# Side-chain swaps in an antibody against a MerR family regulator

The target is a bacterial MerR family transcriptional regulator: MIRKERLPVLEGLVLEEDYSLTLRQICRICTVHTEHILELVEEGILEPTGTTVEQYRFRVDSLRRVQVSCRLQQDLGINLAGVALAVDLLEEIEQLRSRLGFEESD

The starting antibody Fv, numbered sequentially along VH and VL: VH: QVQLKQSGAELMKPGASVKISCKATGYTFTFELIEWVKQRPGHGLEWIGEINLRTGFTNYNEKFKGKATLTADTSSNTAYMQLSSLTSEDSAVYYCARLSIILEDEEIFLPLDFWGQGTSVTVSS VL: DIQLTQSPASLSASVGETVTITCRASGNIDNELAWYQQKQGKSPQLLVYNANLLADGVPSRFSGSGSGTQYSLKINSLQPEDFGNYYCQHDYGTRYTFGGGTKLELK

The two are predicted to dock like this:
């Protein structure tokens, strides 16, 4: 890609999966505190590469996971273990629907 | 085209307050942070703080807490900065700026790529 | 906070010359450094991000380099439109921090 693109985020944005975000970038894009992202990492909801917090790199699909996690916590008040399960199940549903040719849900 | 349009120049008296605006127009984004920067002759550029236009979340440079107050009007995509208790040290050009999202080499970059035209604030002494 | 020190503070050069501006960070910033050009009466414009990547539309005579704590902006074959002020800026793990600026003037 010769030209760099400006893309919308937090709306199910389609980005190439090989792009990565730093901890600061994911916090800014998602408008969340560092502590919240680190809790998602500790629970396994986010799986960055890197050995130190400063070296963390997050896949672009992490943006969706953060968005969904925040909505689940706010709307349902469930603990992080429940959020982890719900996020995994929601993504499995999306994957199955894509295989069947259904439109992706909002 | 993304554009940031700022309100016009202000001539103020010491001790007053001023509110300047920054309206985002052009391409519609979900990435909604607006950064504010002060430029005083001889002092270069200083970051004041940032605001998310959708959530109202703010983050301030500690130096500007109590001096600057950032607010937003989501319906008009407009950020505001209020400067209180003006002194001659507040005489400056104030810019709003916005991150771009650049995709390159399997990485995402968020540079301050979009800048408003600046708002000159002059505080008479 | 990690501070940025630019040098030189001012520089005189002729059209066609090659100049280099340096920016030293007080700690490692892992290439999270940008360069801006600001012409008189105008807003800053992004030239370089991530130390060495050119922003869209920036002529190839501009190049950035460096790593860790030492960074440079090089301008080959100066053009009349290149005179003005240049700032480095980092956002590594903290708020935005700008260097003191370098004024590039026509000799």
């Amino acid at each position: 890609m010769i030209r760099k693109e400006r893309l919308p985020v937090l709306e199910g944005l389609v980005l190439e999966e090989d792009y990565s975000l730093t901890l600061r970038q994911i916090c800014r894009i998602c408008t969340v505190h560092t502590e919240h992202i680190l809790e998602l990492v500790e629970e396994g909801i986010l799986e960055p590469t890197g050995t130190t917090v400063e070296q963390y790199r997050f896949r672009v699909d992490s943006l969706r996971r953060v968005q969904v996690s925040c909505r689940l916590q706010q709307d349902l008040g469930i603990n992080l273990a429940g959020v982890a399960l719900a996020v995994d199940l929601l993504e499995e549903i999306e994957q199955l629907r894509s295989r069947l040719g259904f439109e992706e849900s909002d | 085209q993304v554009q940031l349009k700022q309100s016009g120049a202000e001539l103020m008296k010491p001790g007053a307050s001023v509110k300047i605006s920054c309206k985002a127009t052009g391409y519609t984004f979900t990435f909604e942070l607006i950064e504010w920067v002060k430029q005083r002759p001889g002092h270069g550029l200083e970051w004041i703080g940032e605001i998310n236009l959708r959530t109202g979340f703010t983050n301030y440079n500690e130096k500007f807490k109590g001096k600057a107050t950032l607010t937003a009007d989501t319906s008009s995509n407009t950020a505001y900065m209020q400067l209180s208790s003006l002194t001659s040290e507040d005489s400056a050009v104030y810019y709003c700026a916005r991150l771009s999202i650049i995709l390159e080499d399997e990485e995402i970059f968020l540079p301050l790529d979009f800048w408003g035209q600046g708002t000159s604030v002059t505080v008479s002494s | 906070d990690i501070q940025l020190t630019q040098s030189p503070a001012s520089l005189s050069a002729s059209v066609g010359e090659t100049v280099t501006i340096t920016c030293r960070a007080s700690g490692n910033i892992d290439n999270e450094l940008a360069w801006y050009q600001q012409k008189q009466g105008k807003s800053p414009q992004l030239l370089v991000y991530n130390a060495n990547l050119l922003a869209d539309g920036v002529p190839s005579r501009f190049s950035g380099s460096g790593s860790g704590t030492q960074y440079s902006l090089k301008i080959n074959s100066l053009q009349p439109e290149d005179f003005g002020n240049y700032y480095c800026q980092h956002d590594y793990g903290t708020r935005y921090t700008f260097g003191g600026g370098t004024k590039l003037e026509l000799k």

All structures here come from a model, and every effect on binding is predicted from them rather than measured.

## Candidate 1

Q: What does VH D105N/E106G do in CDR-H3?

A: Predicted binding is improved, and this becomes the baseline. VH E106 lay against the like-charged target D18, whereas glycine just brushes target Y19 and S20. VH I101 also gains contact with target V9. Relief of repulsion is a plausible cause, though VH position 105, without a steady contact, loses its charge too.

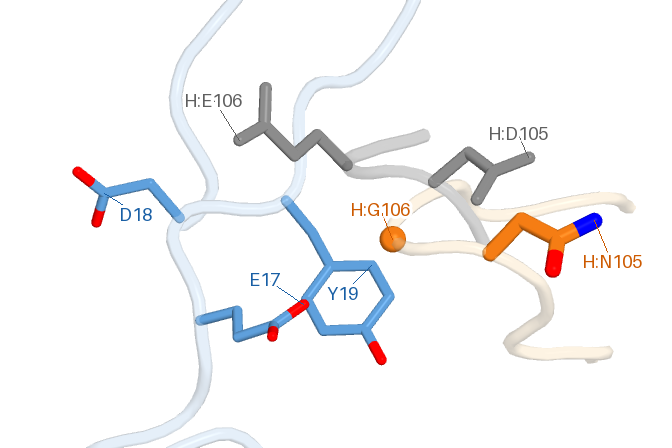
VH D105N/E106G near target E17, D18 and Y19, with old side chains gray, new ones orange and target residues blue. Only one of the repeated predictions is pictured each time, with dashes for its possible hydrogen bonds; some don't hold up in repeat predictions, and the text doesn't count them.

## Candidate 2

Q: How does VH I101Y/L103V fare in the same loop?

A: It is expected to be a weaker binder. In the baseline, VH I101 rests on target V9, and VH L103 on target L13 and Y19. Resizing them may spoil that hydrophobic fit, but the model cannot place the candidate reliably.

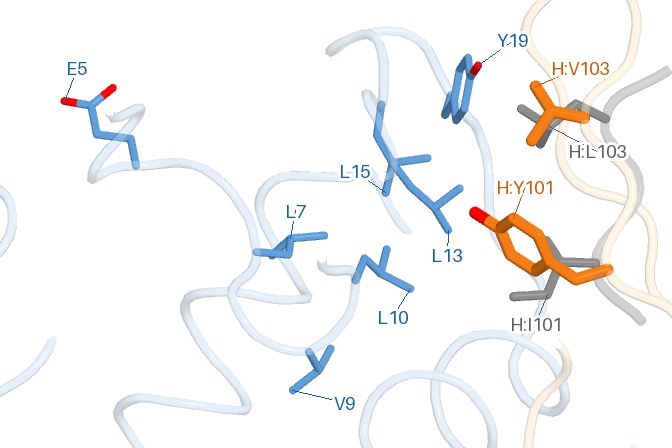
VH I101Y/L103V near target V9, L13 and Y19.

## Candidate 3

Q: What about two serines, VH I101S/VL G93S?

A: Predicted binding is reduced. VH S101 only grazes target L13, where isoleucine lay against target V9, while VL position 93 stays at the edge of target R24. The antibody shifts, and VL Y96 loses its hydrogen bond and packing with target R28. Either loss could matter.

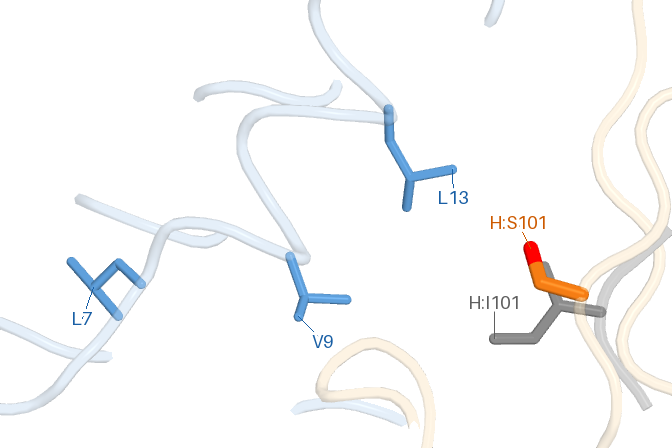
VH I101S near target L7, V9 and L13.

## Candidate 4

Q: What follows from VL D56H/T94S, in CDR-L2 and CDR-L3?

A: The candidate is less likely to bind, by the model. VL D56 had no steady contact, and VL T94 bonded to target R28 through its backbone, which serine shares. These contacts do not explain the result, and the new arrangement is uncertain.

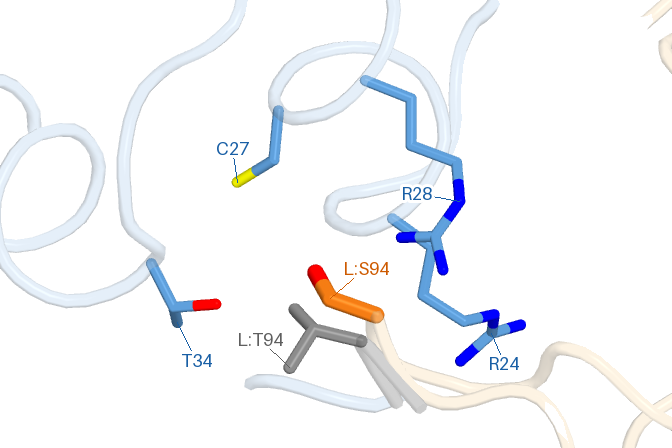
VL T94S overlaid on the baseline pose, near target R24 and R28.

## Candidate 5

Q: How does the model respond to VH D113F/VL Y96K?

A: It expects a much weaker binder and settles on no clear pose. VL Y96 lay against target R28 and hydrogen-bonded to it, so lysine may replace a good partner with a repelling charge. VH D113 had no steady contact, but its swap could affect the shape of CDR-H3.

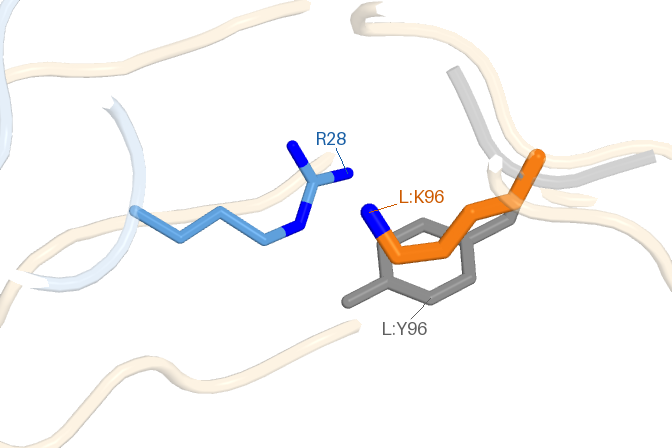
VL Y96K overlaid on the baseline pose, beside target R28.

## Candidate 6

Q: What happens with VH L103D/VL R95M?

A: Predicted binding is reduced, with no dependable structure. VH L103 nestled against target L13 and Y19, where burying a charged aspartate would probably be costly. VL R95 had only skimmed target R28.

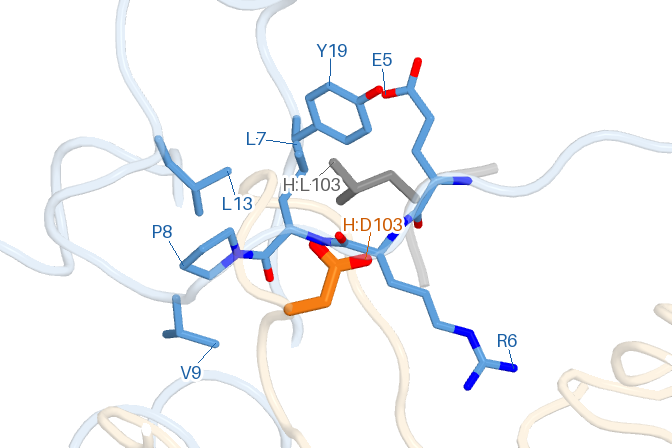
VH L103D overlaid on the baseline pose, near target L13 and Y19.

## Candidate 7

Q: And VH L110T/VL A55W?

A: A weaker binder is expected, and its placement is unclear. VH L110 covered target Q25 and I29, which the shorter, more polar threonine may do less well. VL A55 had no steady contact, though a bulky tryptophan could crowd its neighbours.

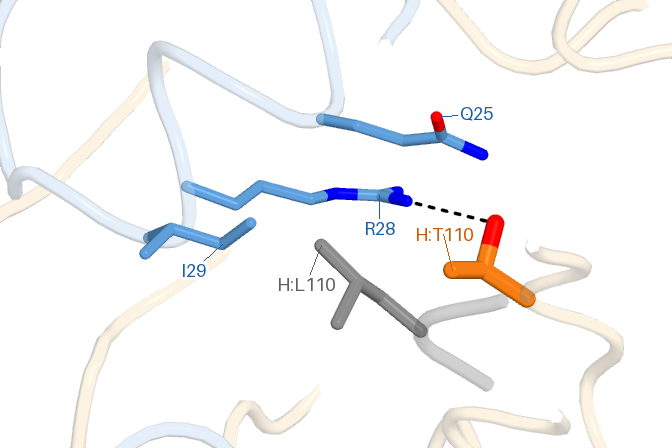
VH L110T near target Q25, R28 and I29.

## Candidate 8

Q: What does VH E107M/L110F change in CDR-H3?

A: By the model, it is less likely to bind. VH F110 still meets target Q25 and I29, and VH M107 remains peripheral. The antibody moves, however, gaining contacts with target G12 and L15 but losing the VH N52 hydrogen bond to target T31 and the VH I101 contact with target V9. The larger ring may force that trade.

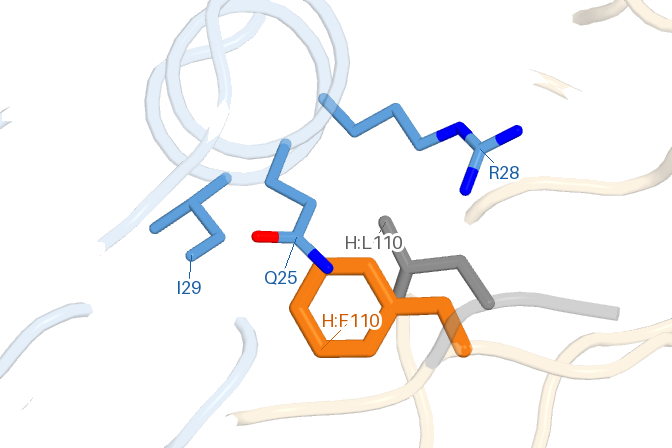
VH L110F near target Q25, R28 and I29.

## Candidate 9

Q: How does VH F31H/VL Y92K compare with the baseline?

A: Predicted binding is reduced. VH F31 sat against target V9 and I29, and VL Y92 against target R24 and E54. More polar replacements may pack less well, although there is no trustworthy pose to check.

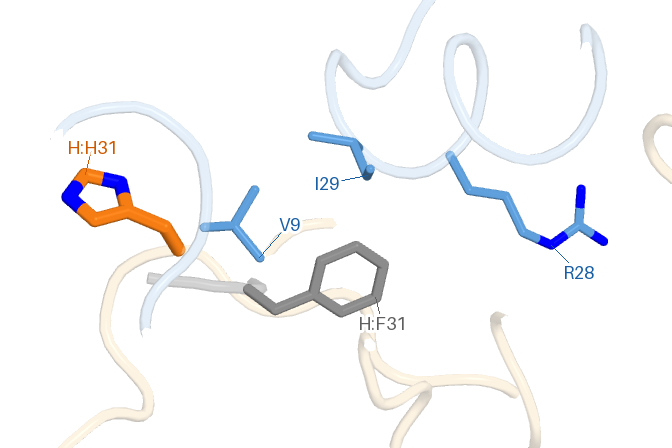
VH F31H overlaid on the baseline pose, near target V9 and I29.

## Candidate 10

Q: What is the effect of VH I108R/F114Y?

A: The candidate is far less likely to bind, by the model, and its pose is unresolved. VH I108 fitted against target Y19 and L21, with a backbone hydrogen bond to target Q25. A long, charged arginine probably suits that nonpolar patch poorly. VH F114 had no lasting contact.

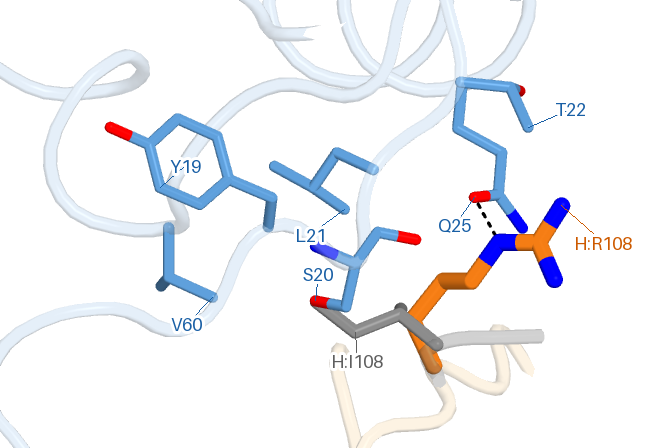
VH I108R near target Y19, L21 and Q25.

## Candidate 11

Q: What comes of VH F57W/VL E32T, in CDR-H2 and CDR-L1?

A: This is expected to be a weaker binder. VH W57 keeps contact with target T31, V32 and H33 and adds a hydrogen bond to the T31 backbone. Losses seem to outweigh that: the VL E32 salt bridge to target R24 disappears, the pose shifts, and VH N52 no longer bonds to target T31.

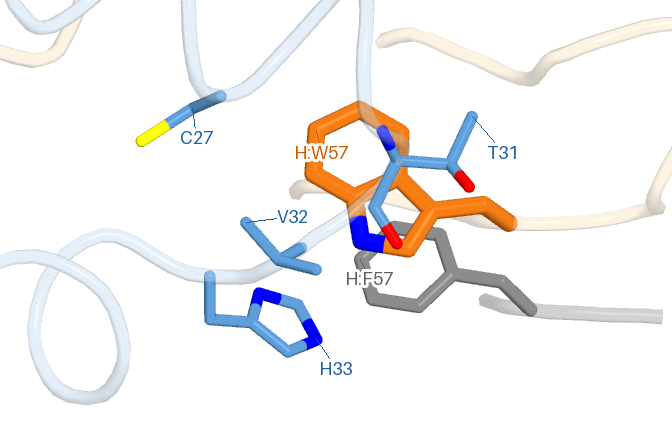
VH F57W near target T31, V32 and H33.

## Candidate 12

Q: What about VH S100E/I108R?

A: Predicted binding is sharply reduced, with no reliable pose. VH S100 had no steady partner, while VH I108 lay against target Y19 and L21. A second large drop with arginine casts suspicion on that swap, though it is never tested alone.

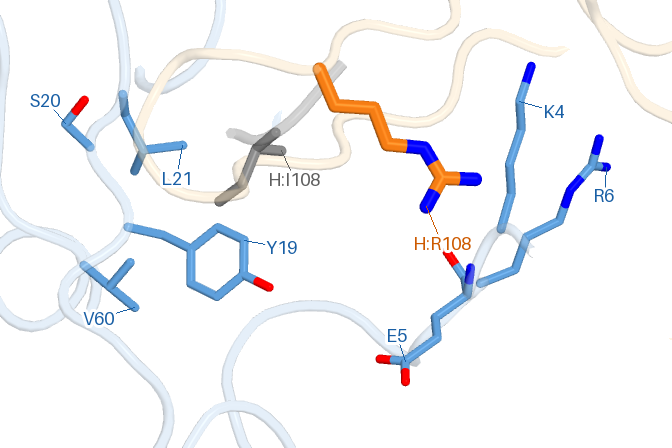
VH I108R overlaid on the baseline pose, near target Y19, S20 and L21.

## Candidate 13

Q: How does VH N52Q/F57L fare in CDR-H2?

A: It is expected to be a much stronger binder and becomes the baseline. VH N52 bonded to target T31, whereas the longer glutamine bonds to the target I29 backbone and lies against C30 and T31. VH L57 keeps target T31 but exchanges V32 and H33 for C70.

The antibody shifts, giving up some contacts while CDR-H1 gains others: VH F29 with target P8, VH F31 with target L63, and a VH T30 backbone bond with target Q67. This reach onto the target helix carrying L63, Q67 and C70 may explain the gain, which neither swap can claim alone.

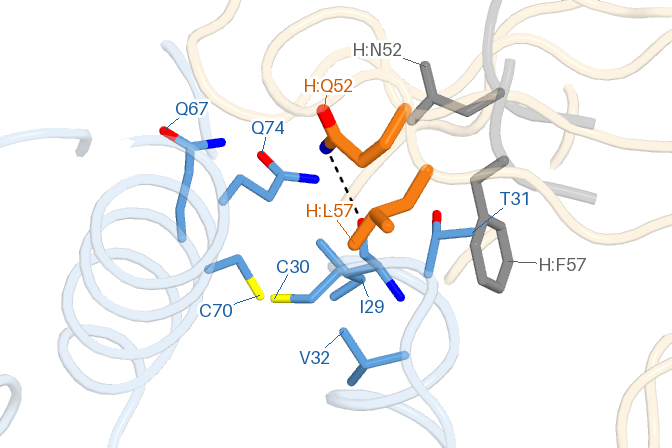
VH N52Q/F57L near target I29, C30, T31 and C70.

## Candidate 14

Q: What does VH F31Y/VL E32V do?

A: Predicted binding is greatly reduced. VH Y31 adds hydrogen bonds to target E11 and the R64 backbone but leaves target I29. VL V32 touches target R24 yet cannot keep the salt bridge. The lost charge pair and altered packing may outweigh the new bonds.

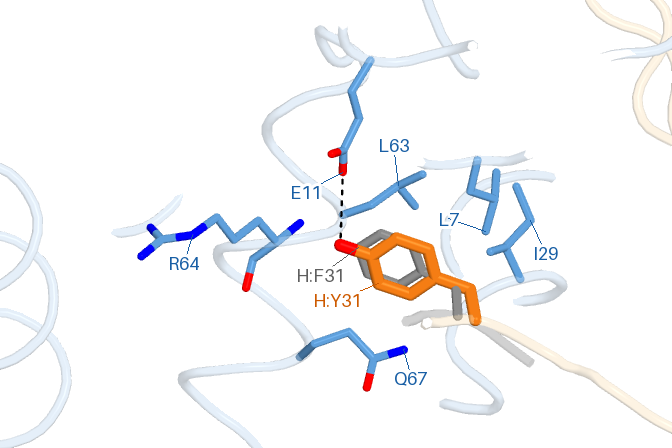
VH F31Y near target E11, I29, L63 and R64.

## Candidate 15

Q: And VH Y27V/L57S?

A: A much weaker binder is expected. VH V27 loses the contact tyrosine made with target P8, and VH S57 keeps target T31 but not C70. The VH T55 backbone bond to target Q74 also goes. Both smaller side chains probably leave useful surface uncovered.

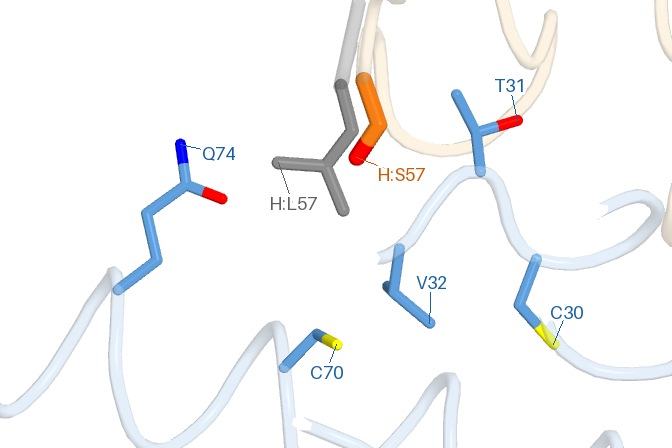
VH L57S near target T31, C70 and Q74.

## Candidate 16

Q: What happens with VH L33V/VL T94S?

A: The candidate is more likely to bind, by the model, and becomes the baseline. VH position 33, in CDR-H1, moves from target R28 to I29, and VL position 94 loses a faint contact with target R28. VH T55, L99 and I108 gain packing with target Q67, I29 and Q25, respectively. The smaller valine may let the loops settle closer, but its share is not isolated.

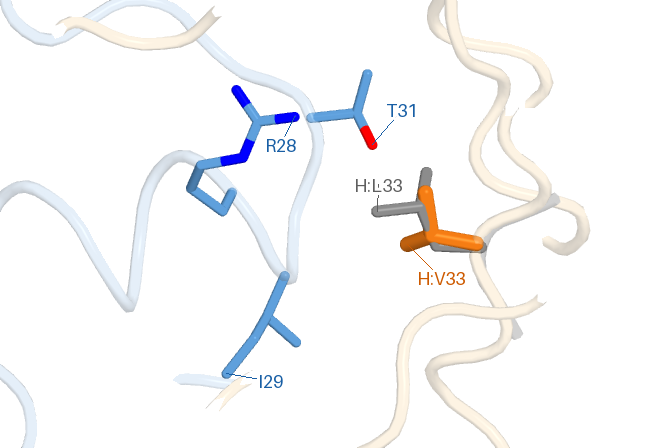
VH L33V near target R28, I29 and T31.

## Candidate 17

Q: How does VH F31Y/E104D compare?

A: Predicted binding is essentially unchanged, so the baseline stays. VH Y31 keeps the ring's contacts and adds a hydrogen bond to the target R64 backbone. VH D104 still touches target K4, but VL Y49 and D56 lose their polar links to that lysine. Gains and losses may cancel.

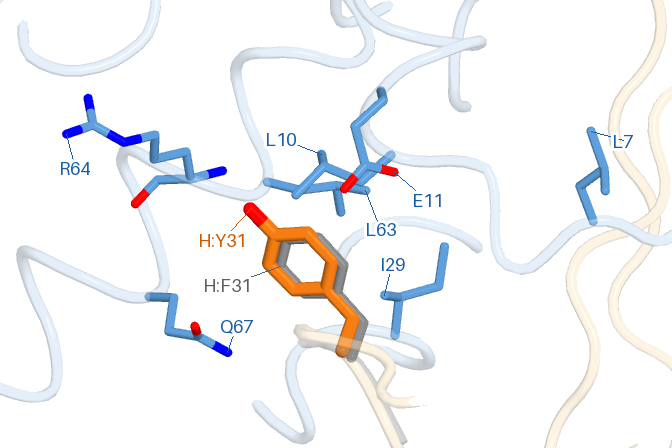
VH F31Y near target I29, L63, R64 and Q67.

## Candidate 18

Q: What follows from VH F31Y/VL Y92D?

A: The model finds it far less likely to bind and cannot position it with confidence. VH F31 lay against target I29, L63, R64 and Q67. Tyrosine is tolerated there in candidate 17, which points toward VL Y92D. Yet VL Y92 has no steady contact in this baseline, so contacts leave the drop unexplained.

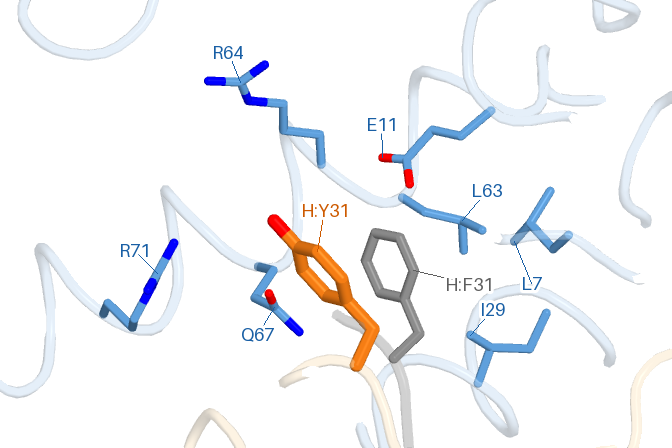
VH F31Y overlaid on the baseline pose, near target I29, L63, R64 and Q67.

## The resulting design

Candidate 16 is the best overall, carrying VH L33V/N52Q/F57L/D105N/E106G and VL T94S. Its interface is confidently modelled, and it is expected to be a much stronger binder than the start.

Its sequence: VH: QVQLKQSGAELMKPGASVKISCKATGYTFTFEVIEWVKQRPGHGLEWIGEIQLRTGLTNYNEKFKGKATLTADTSSNTAYMQLSSLTSEDSAVYYCARLSIILENGEIFLPLDFWGQGTSVTVSS VL: DIQLTQSPASLSASVGETVTITCRASGNIDNELAWYQQKQGKSPQLLVYNANLLADGVPSRFSGSGSGTQYSLKINSLQPEDFGNYYCQHDYGSRYTFGGGTKLELK

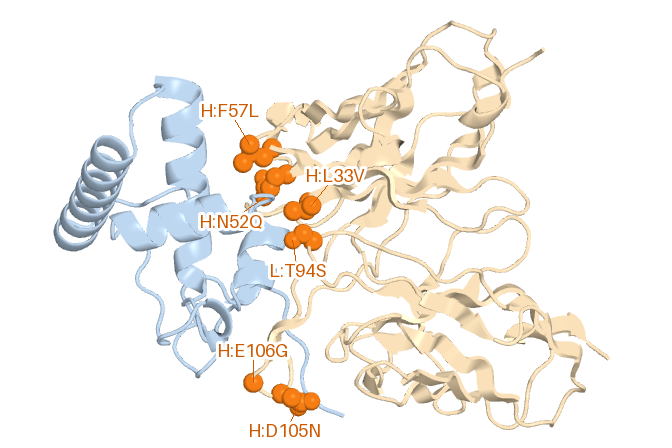
The whole final complex, with the target pale blue, the binder pale orange and side chains that differ from the start as orange spheres.

## What this target wants

The predictions favor hydrophobic coverage of target I29 by VH F31, V33, L99, I101 and L110, and of target Y19 by VH L103 and I108. They favor VH Q52 paired with L57 around target C30, T31 and C70, with aromatic rings at VH 27 against target P8 and at VH 31 against target L63 and Q67. A neutral VH 105 and glycine at VH 106 are preferred to two acids near target D18.

The target's basic residues find matching partners: VL E32 for R24, VL D56 for K4, VH D113 for R6 and the VL Y96 ring for R28.

Because the swaps come in pairs, lessons about single positions are inferences. The predictions argue against aspartate at VH 103, arginine at VH 108, charges at VL 92 or 96, serine at VH 57, resizing VH 101 or 110, and removing the acid at VL 32. They give no reward here for extra hydrogen bonds that come with lost salt bridges or packing.